# Designing a nanobody against a peptidyl-prolyl isomerase

The target is a peptidyl-prolyl cis-trans isomerase from Gammaproteobacteria.

Target sequence: MIRFETSHGAFVVELFPKEAPITVENFQRYVDDGHFDGTIFHRIVPGFVIQGGGFTADFVNKRTRAPISNEAQNGLKNLRGTLSMARTSDINSATSQFFVNLADNAFLDHGPRDFGYAVFGRSPYGC

Starting nanobody, numbered sequentially along the chain: QVQLVESGGGLVQPGRSLRLSCAASGYTFPRYYEAWYRQAPGKQRELVASIIIGRSPIYADSVKGRFTISRDNGKNTVYLQMNSLKPEDTAVYYCNVGLLEYWGQGTQVTVSS

Folding the sequences together gives this model.
């Protein structure tokens, strides 16, 4: 369990290290480094996702470590309340940015049309 | 590699129209999500309009009834038709396609008499 204090209140994240060991280790290291301090949710799309973990309020991208392998084949689904890694078109480009699913977004799951987005945690109710 | 090129901005008088275009190149995105954002000086970047597959288009309250987001079938292009422009619409407009972390340079829209 990891607790985030934001300007919109606190929320808690439960991580899934069995299903997403590389992703969870990477996320935990950014947490331990204080990387998310001062970052904003720079992309907010009602009914879809909220995304953050990379940009400060000045829209400056913070430095990151090397990207990680995409664990979207782990069997977890992009259901409402889950956290997944943001990335570029390179499936193995995720670093620190993540999004929270605000709906069941099945088109983000691993499949034949898209390799998908790696679910690595969830936010249980109402932080 | 992947590039987003916004175009169609300019200086116009209040009440006029502009049509913005956004061309994506270097990768064919799944058509799950397309959006326009804008950023005025000293303000945060805000969602203006979006298309999410299987859902109704979303518009900011300040642009409802005046702006229309659309996309070209078969091309990686998204449009923003902006009618009845107001000085408050002055901003740099950015497009975003897919759930990918790409941002272009944007296109300036200035509405002034």
């Amino acid at each position: 369990m990891i607790r985030f204090e934001t300007s919109h209140g606190a929320f808690v994240v439960e991580l899934f290290p069995k299903e997403a060991p590389i992703t969870v280790e990477n996320f935990q290291r950014y947490v331990d480094d204080g990387h998310f301090d001062g970052t904003i949710f720079h992309r907010i799309v009602p009914g879809f996702v909220i995304q953050g973990g990379g940009f400060t309020a000045d829209f400056v991208n913070k430095r990151t470590r090397a990207p990680i392998s995409n664990e979207a084949q782990n069997g977890l689904k992009n259901l409402r309340g889950t956290l997944s890694m943001a990335r570029t078109s390179d499936i193995n480009s995720a670093t620190s940015q993540f999004f929270v699913n605000l709906a069941d977004n099945a088109f983000l799951d691993h499949g034949p049309r898209d390799f998908g987005y790696a679910v690595f945690g969830r936010s249980p109710y109402g932080c | 590699q992947v590039q987003l090129v916004e175009s169609g901005g300019g200086l116009v008088q209040p009440g006029r129209s502009l049509r913005l275009s956004c061309a994506a190149s270097g990768y064919t995105f799944p058509r799950y999500y397309e959006a326009w954002y804008r950023q005025a000086p000293g303000k945060q970047r805000e969602l203006v309009a979006s298309i999410i597959i299987g859902r109704s288009p979303i518009y900011a309250d300040s642009v409802k009834g005046r702006f229309t987001i659309s996309r070209d079938n078969g091309k990686n292009t998204v449009y923003l038709q902006m009618n009845s422009l107001k000085p408050e619409d002055t901003a740099v407009y950015y497009c975003n396609v897919g759930l990918l972390e790409y941002w272009g340079q944007g296109t300036q829209v200035t509405v002034s008499s």

All structures here, and all verdicts on whether binding strengthens, weakens or holds, are computed rather than measured.

## 1. Leu99Pro

The starting nanobody is our baseline. Its Leu99, in CDR3, sits in a hydrophobic pocket formed by target Phe48, Val49, Phe99, Leu108 and Tyr117. What happens with proline here?

Result: Predicted affinity falls. Proline keeps target Leu108 and Tyr117 and gains a backbone hydrogen bond to Arg43, but loses the other pocket contacts. Its compact ring probably cannot reach far enough.

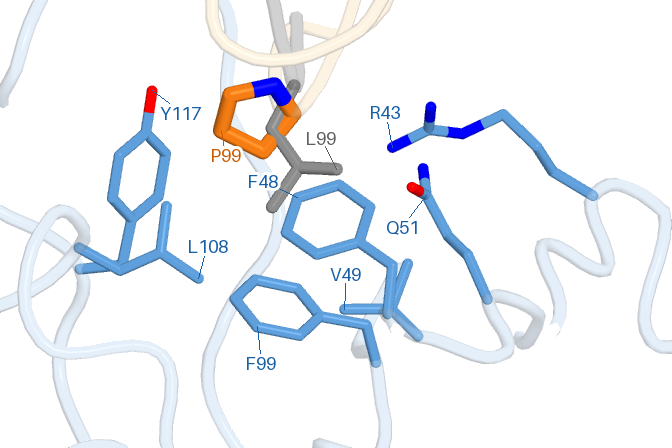
Leu99Pro, with the old side chain gray, the new one orange, and target residues including Phe48, Leu108 and Tyr117 blue. Here and below, any dashes link polar atoms that lie close in one sampled model; the text counts only contacts that most of the models share.

## 2. Tyr32Asn, Asn96Arg and Leu99Val

In CDR1, Tyr32 rests against target Phe107. In CDR3, Asn96 hydrogen-bonds to target Arg43 and Leu99 occupies the pocket. How do asparagine, arginine and valine fare in their places?

Result: Predicted affinity falls sharply, and no reliable binding pose emerges. Arginine may repel target Arg43 while the smaller residues give up packing, but these effects cannot be separated.

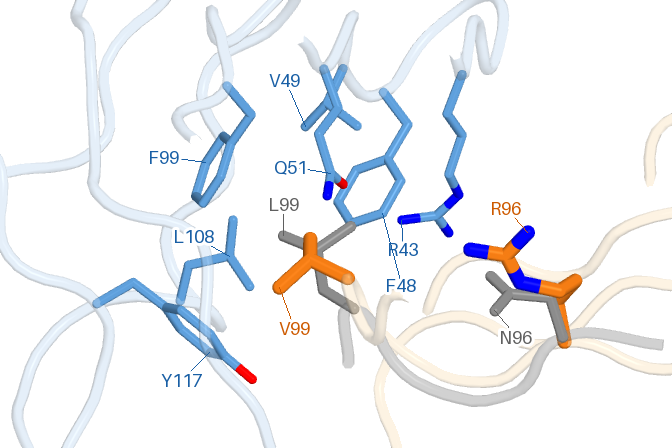
Leu99Val and Asn96Arg, with target Arg43, Phe48 and Tyr117.

## 3. Glu101Thr

Glu101 in CDR3 forms a salt bridge with target Arg43, hydrogen-bonds to Gln51 and Gln97, and pairs backbones with Arg87. What does a short, neutral threonine do here?

Result: Predicted affinity is about unchanged, and the baseline stays. Threonine gives up the salt bridge but lies against target Ala86, Arg87 and Gln97, with a backbone hydrogen bond to the last. Binder Trp103 gains contact with target His42 and Phe55, which may compensate.

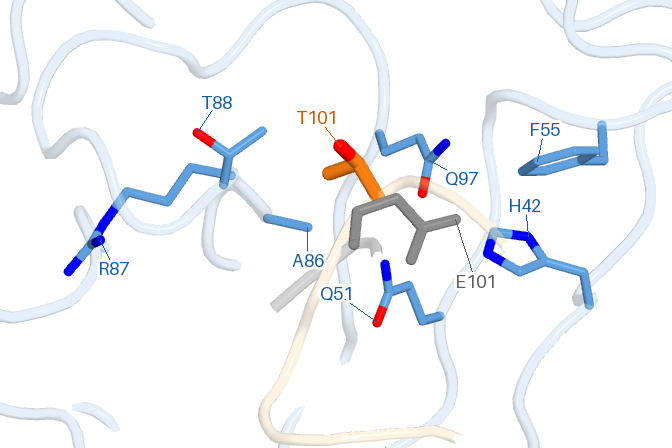
Glu101Thr, with target Ala86, Arg87 and Gln97.

## 4. Asn96Gln

Binder Asn96 hydrogen-bonds to target Arg43. Glutamine offers the same amide on a side chain one carbon longer. Does the length matter?

Result: Predicted affinity holds roughly level, so Asn96 stays. Glutamine keeps the bond, and binder Gly98 adds a backbone bond to the same arginine, while binder Tyr102 loses one to target Ser89. The two amides seem interchangeable in this setting.

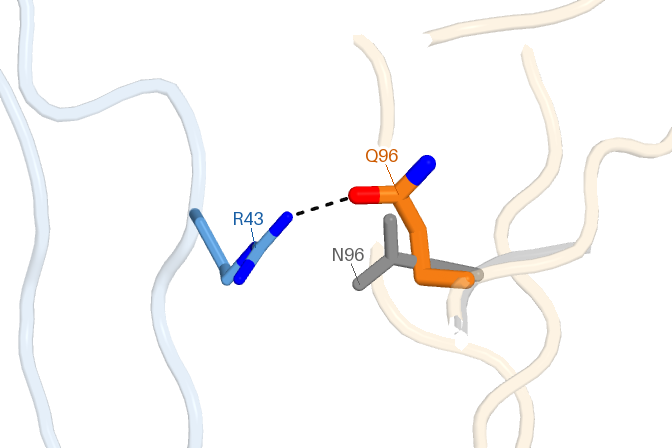
Asn96Gln beside target Arg43.

## 5. Tyr32Ile, Arg55Leu and Glu101Asp

Arg55 in CDR2 hydrogen-bonds to target Asn105 and the Gly47 backbone. What if it becomes leucine, while isoleucine replaces Tyr32 against target Phe107 and aspartate replaces Glu101 opposite target Arg43?

Result: There is a large fall in predicted affinity, with no dependable model of the complex. Leucine's side chain cannot hydrogen-bond and aspartate has less reach than glutamate, though any of the three substitutions could contribute.

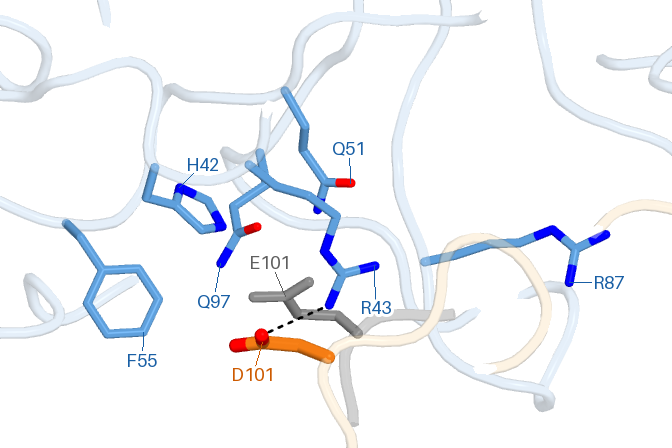
Glu101Asp, with target Arg43, Gln51 and Gln97.

## 6. Asn96Gln, Leu99Pro and Tyr102Phe

Tyr102 in CDR3 lies against target Thr88 and Ser89, hydrogen-bonding to the serine. This mutant removes its hydroxyl, lengthens Asn96 beside target Arg43 and replaces the pocket's Leu99 with proline. What do you expect?

Result: Predicted affinity falls, and the pose is uncertain. Proline is a plausible cause, since it is also unfavorable alone.

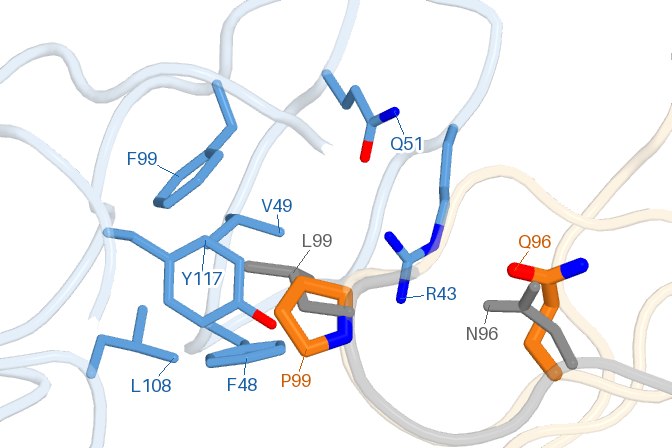
Leu99Pro and Asn96Gln, with target Arg43, Phe48 and Leu108.

## 7. Ile52Leu

Ile52 in CDR2 touches target Phe48. Leucine is the same size but branches farther from the backbone. Does that shape make a difference?

Result: Predicted affinity barely moves, and Ile52 is retained. Leucine reaches both target Phe48 and Phe107, while binder Tyr102 loses its hydrogen bonds to target Ser89. Either aliphatic shape appears to suit this aromatic patch.

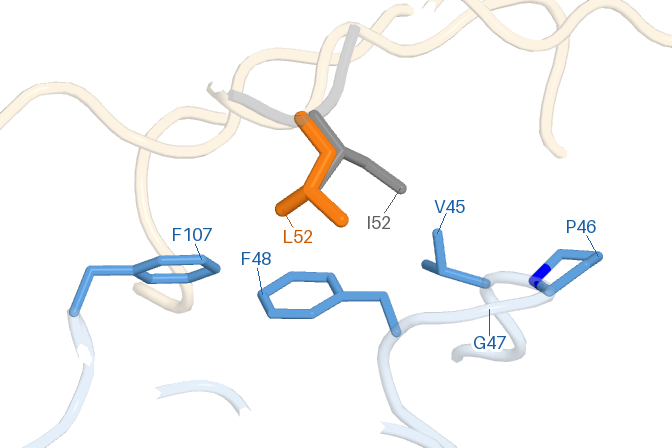
Ile52Leu, with target Phe48 and Phe107.

## 8. Ile52Lys

Consider the same contact between binder Ile52 and target Phe48. What does a long, flexible, positively charged lysine bring?

Result: Predicted affinity falls steeply, and the nanobody cannot be placed with confidence. Since leucine is tolerated, the likely problem is the cost of burying a charge against a nonpolar surface.

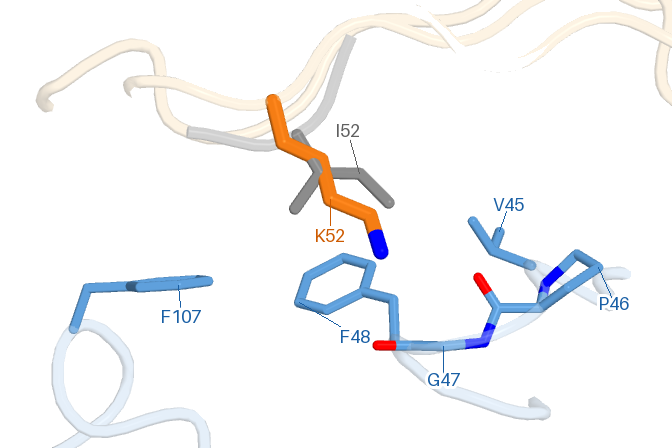
Ile52Lys laid onto the baseline pose, near target Phe48 and Phe107.

## 9. Tyr102Ala

Binder Tyr102 contacts target Thr88 and hydrogen-bonds to both the side chain and backbone of target Ser89. What happens when it is trimmed to alanine?

Result: Predicted affinity rises, and this mutant becomes the baseline. Alanine makes no consistent target contact, so its own interactions do not explain the gain. Removing the ring may let the loops settle differently: binder Tyr32 and Leu99 both have new partners in this model.

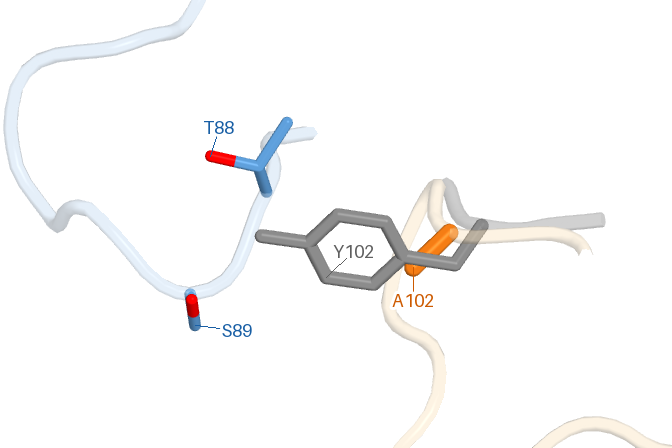
Tyr102Ala, with target Thr88 and Ser89.

## 10. Tyr32Val

Binder Tyr32 now rests on target Phe107 and Leu108 and hydrogen-bonds to Asp114 and Tyr117. How does a small, branched valine compare?

Result: Predicted affinity falls, so the baseline keeps tyrosine. Valine touches only target Phe107, and the lost packing and hydrogen bonds probably account for the decline.

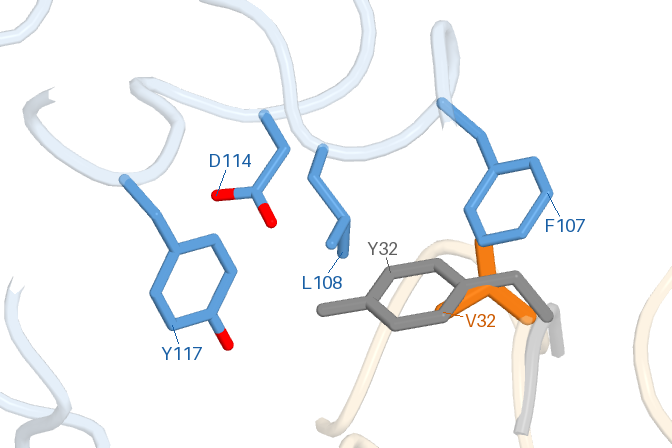
Tyr32Val, with target Phe107, Leu108, Asp114 and Tyr117.

## 11. Tyr32Val, Leu99Phe and Leu100Phe

In CDR3, Leu99 sits in the pocket and Leu100 touches target Ser89, and both backbones hydrogen-bond to target Arg43. What if both become phenylalanine, together with Tyr32Val beside target Phe107?

Result: Predicted affinity rises greatly, and all three substitutions enter the baseline. Binder Phe99 keeps the leucine's partners and adds target Tyr117. Binder Phe100 covers target Thr88 as well as Ser89, though without the backbone bond, and Val32 touches only target Phe107. Because Tyr32Val alone is unfavorable, the gain likely comes from one or both rings fitting the surface more fully.

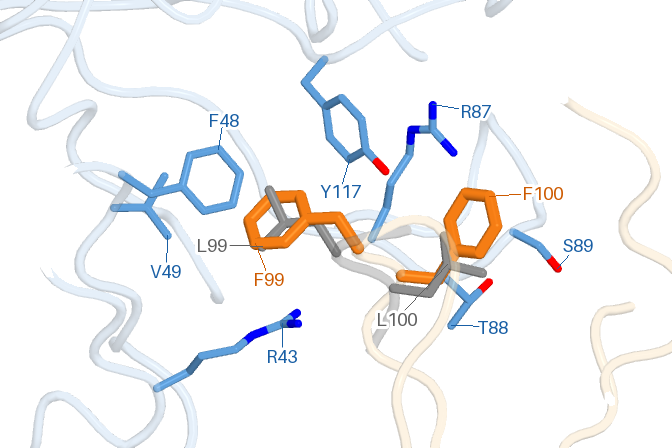
Leu99Phe and Leu100Phe, with target Phe48, Thr88, Ser89 and Tyr117.

## 12. Ser50Thr, Arg55Gln and Phe100Val

Ser50 in CDR2 grazes target Val45. Binder Arg55 hydrogen-bonds to target Asn105 and the backbones of Gly47 and Asp104, while binder Phe100 covers target Thr88 and Ser89. What follows from threonine, glutamine and valine at these positions?

Result: Predicted affinity falls a long way. Threonine still only grazes target Val45, and glutamine loses the arginine's bonds, merely brushing target Phe107. Valine keeps target Thr88 and makes a backbone bond to Arg43, but loses Ser89. Binder Glu101 also loses its backbone pairing with target Arg87. Positions 55 and 100 are both plausible causes.

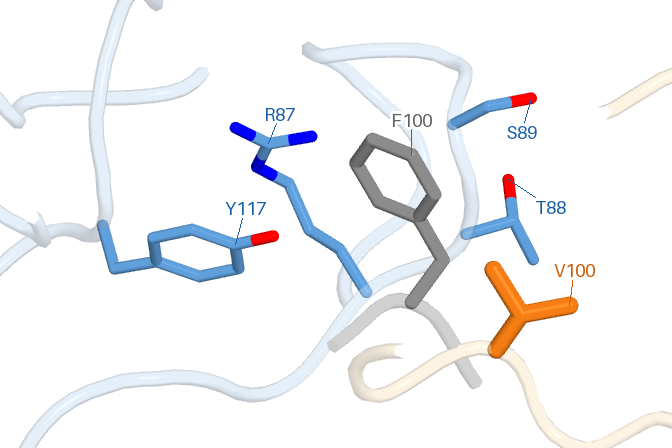
Phe100Val, with target Arg87, Thr88 and Ser89.

## 13. Arg55Tyr

Now binder Arg55, bonded to target Gly47, Asp104 and Asn105, changes alone. What does tyrosine offer, with its ring and hydroxyl?

Result: The fall in predicted affinity is large. Tyrosine makes only glancing contact with target Asp104, Asn105 and Phe107. These loops appear to favor arginine's long reach and multiple hydrogen-bond donors, which suit backbone carbonyls.

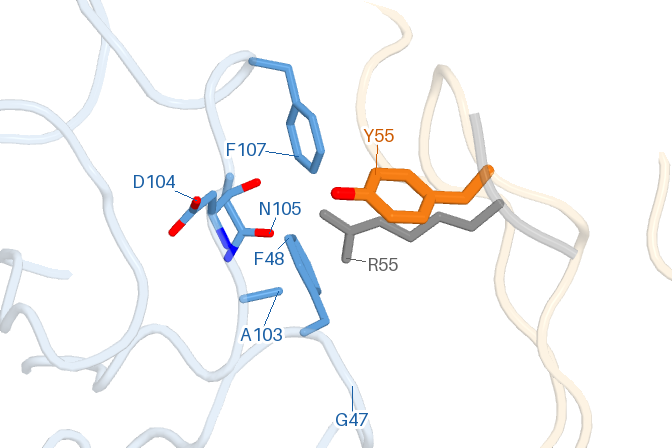
Arg55Tyr, with target Gly47, Asp104, Asn105 and Phe107.

## 14. Tyr33Asn, Ser50Arg and Ile58Leu

Tyr33 in CDR1 lies against target Phe48. In CDR2, Ser50 and Ile58 lightly touch target Val45 and Pro46, respectively. How does this surface receive asparagine, arginine and leucine?

Result: Predicted affinity falls heavily, and no convincing pose is found. Losing an aromatic ring and adding a bulky charge near hydrophobic residues could both hurt, but this mutant isolates neither.

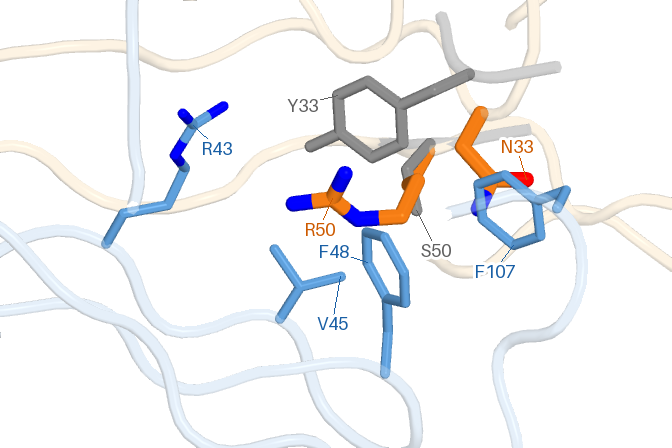
Tyr33Asn and Ser50Arg laid onto the baseline pose, near target Val45 and Phe48.

## 15. Asn96Gln

Binder Asn96 still hydrogen-bonds to target Arg43, but its loop now carries Phe99, Phe100 and Ala102. What does glutamine do in this setting?

Result: Predicted affinity rises, and Gln96 joins the baseline. The bond to target Arg43 persists. Binder Tyr33, Arg45 and Trp103 gain contacts with target Val45, Phe59 and Arg43, respectively, while binder Gln44 leaves target Phe59 and binder Arg55 loses its bond to target Asp104. The longer side chain may shift how the nanobody sits. A substitution that is neutral in one background can help in another.

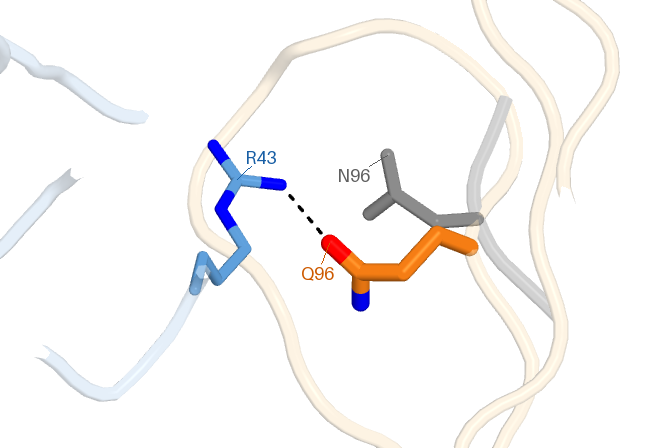
Asn96Gln, with target Arg43.

## 16. Phe100Leu

Binder Phe100 lies over target Thr88 and Ser89, and its backbone now bonds to target Arg43. What happens if the original leucine returns?

Result: Predicted affinity falls sharply, leaving no trustworthy pose. This single substitution shows that the ring matters in the current model, perhaps because its broad face steadies CDR3 against the target loop. Leucine does allow a pose in the starting design, so context seems to matter here too.

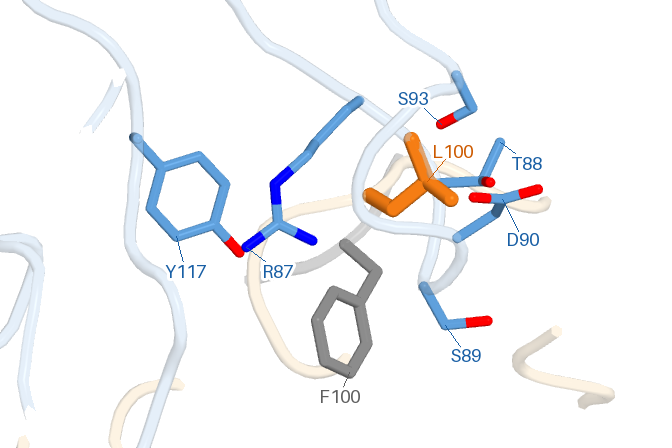
Phe100Leu laid onto the baseline pose, near target Arg87, Thr88 and Ser89.

## 17. Ile52Ser, Phe99Leu and Glu101Asp

Binder Ile52 touches target Phe48 and Phe107, and binder Phe99 fills the pocket. Binder Glu101 bonds to target His42, Arg43, Gln51 and Arg87. What if all three shrink, to serine, leucine and aspartate?

Result: Predicted affinity falls far below the baseline's, and the binding mode is unresolved. Reduced packing and a shorter reach to the polar partners are reasonable explanations, with no single substitution identifiable as the cause.

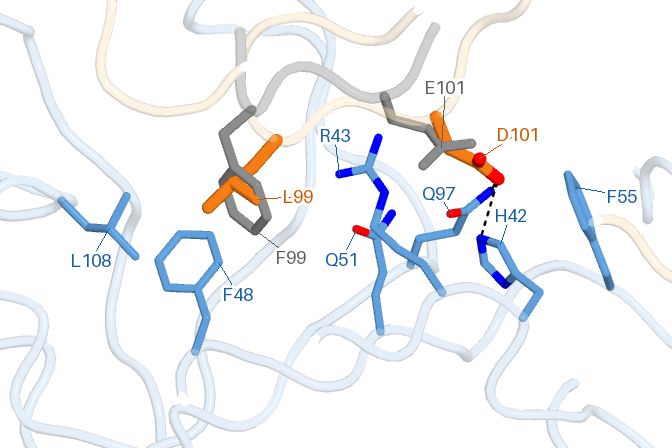
Phe99Leu and Glu101Asp, with target His42, Arg43, Phe48 and Gln51.

## 18. Phe99Trp

Binder Phe99 contacts target Arg43, Phe48, Val49, Phe99, Leu108 and Tyr117, with a backbone hydrogen bond to Arg43. How does the pocket respond to the larger tryptophan?

Result: Predicted affinity falls, and phenylalanine stays. Tryptophan touches the same residues, but its backbone bond switches from target Arg43 to Tyr117. The extra bulk may displace the loop.

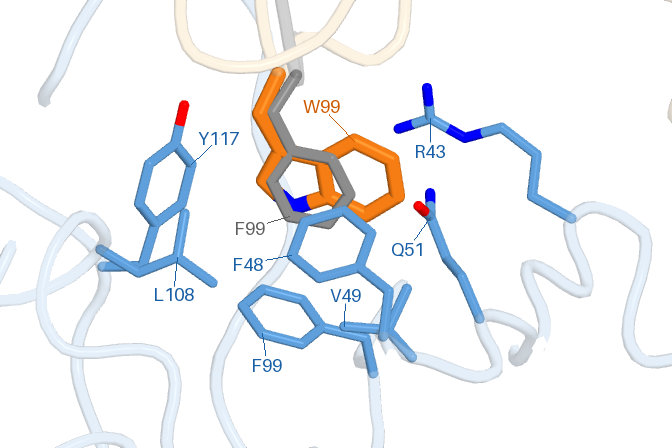
Phe99Trp, with target Arg43, Phe48, Leu108 and Tyr117.

## The final design and what the target favors

The best design carries Tyr32Val, Asn96Gln, Leu99Phe, Leu100Phe and Tyr102Ala. Its predicted affinity is far above the starting nanobody's, and its interface is modelled with confidence.

Final sequence: QVQLVESGGGLVQPGRSLRLSCAASGYTFPRVYEAWYRQAPGKQRELVASIIIGRSPIYADSVKGRFTISRDNGKNTVYLQMNSLKPEDTAVYYCQVGFFEAWGQGTQVTVSS

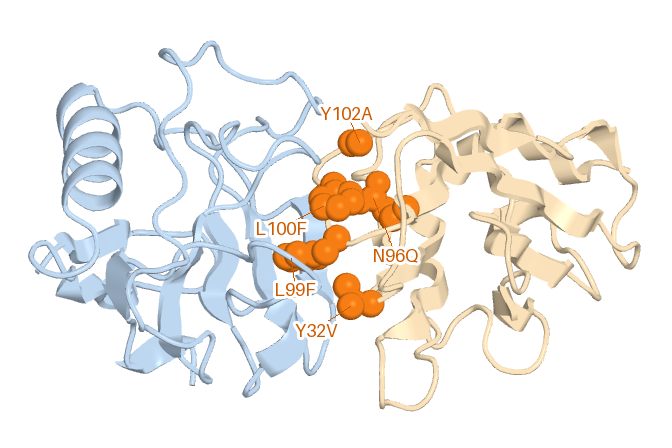
The final complex, with the target pale blue, the binder pale orange and side chains that differ from the start as orange spheres.

The predictions favor an interface centered on CDR3. At binder position 99, phenylalanine appears to fit the hydrophobic pocket, whereas proline reaches too little of it and tryptophan seems too large. A second phenylalanine at 100 covers target Thr88 and Ser89. Both backbones engage target Arg43, as do binder Gln96 and Glu101. Threonine is tolerated at 101 in the starting background, so the salt bridge may be dispensable. At 102, alanine is preferred to tyrosine despite making no lasting contact.

Around this core, the predictions favor an aliphatic residue at binder position 52, against target Phe48 and Phe107, and arginine at 55 to bond with target Gly47 and Asn105. Binder Tyr33 covers target Val45 and Phe48, though it is never tested alone. Val32 comes along with the phenylalanines and has no demonstrated benefit of its own.

The predictions argue against lysine at 52, giving up the hydrogen bonds of Arg55, and shrinking Phe100. Aspartate at 101 and arginine at 50 or 96 also merit caution, although they appear only in combinations.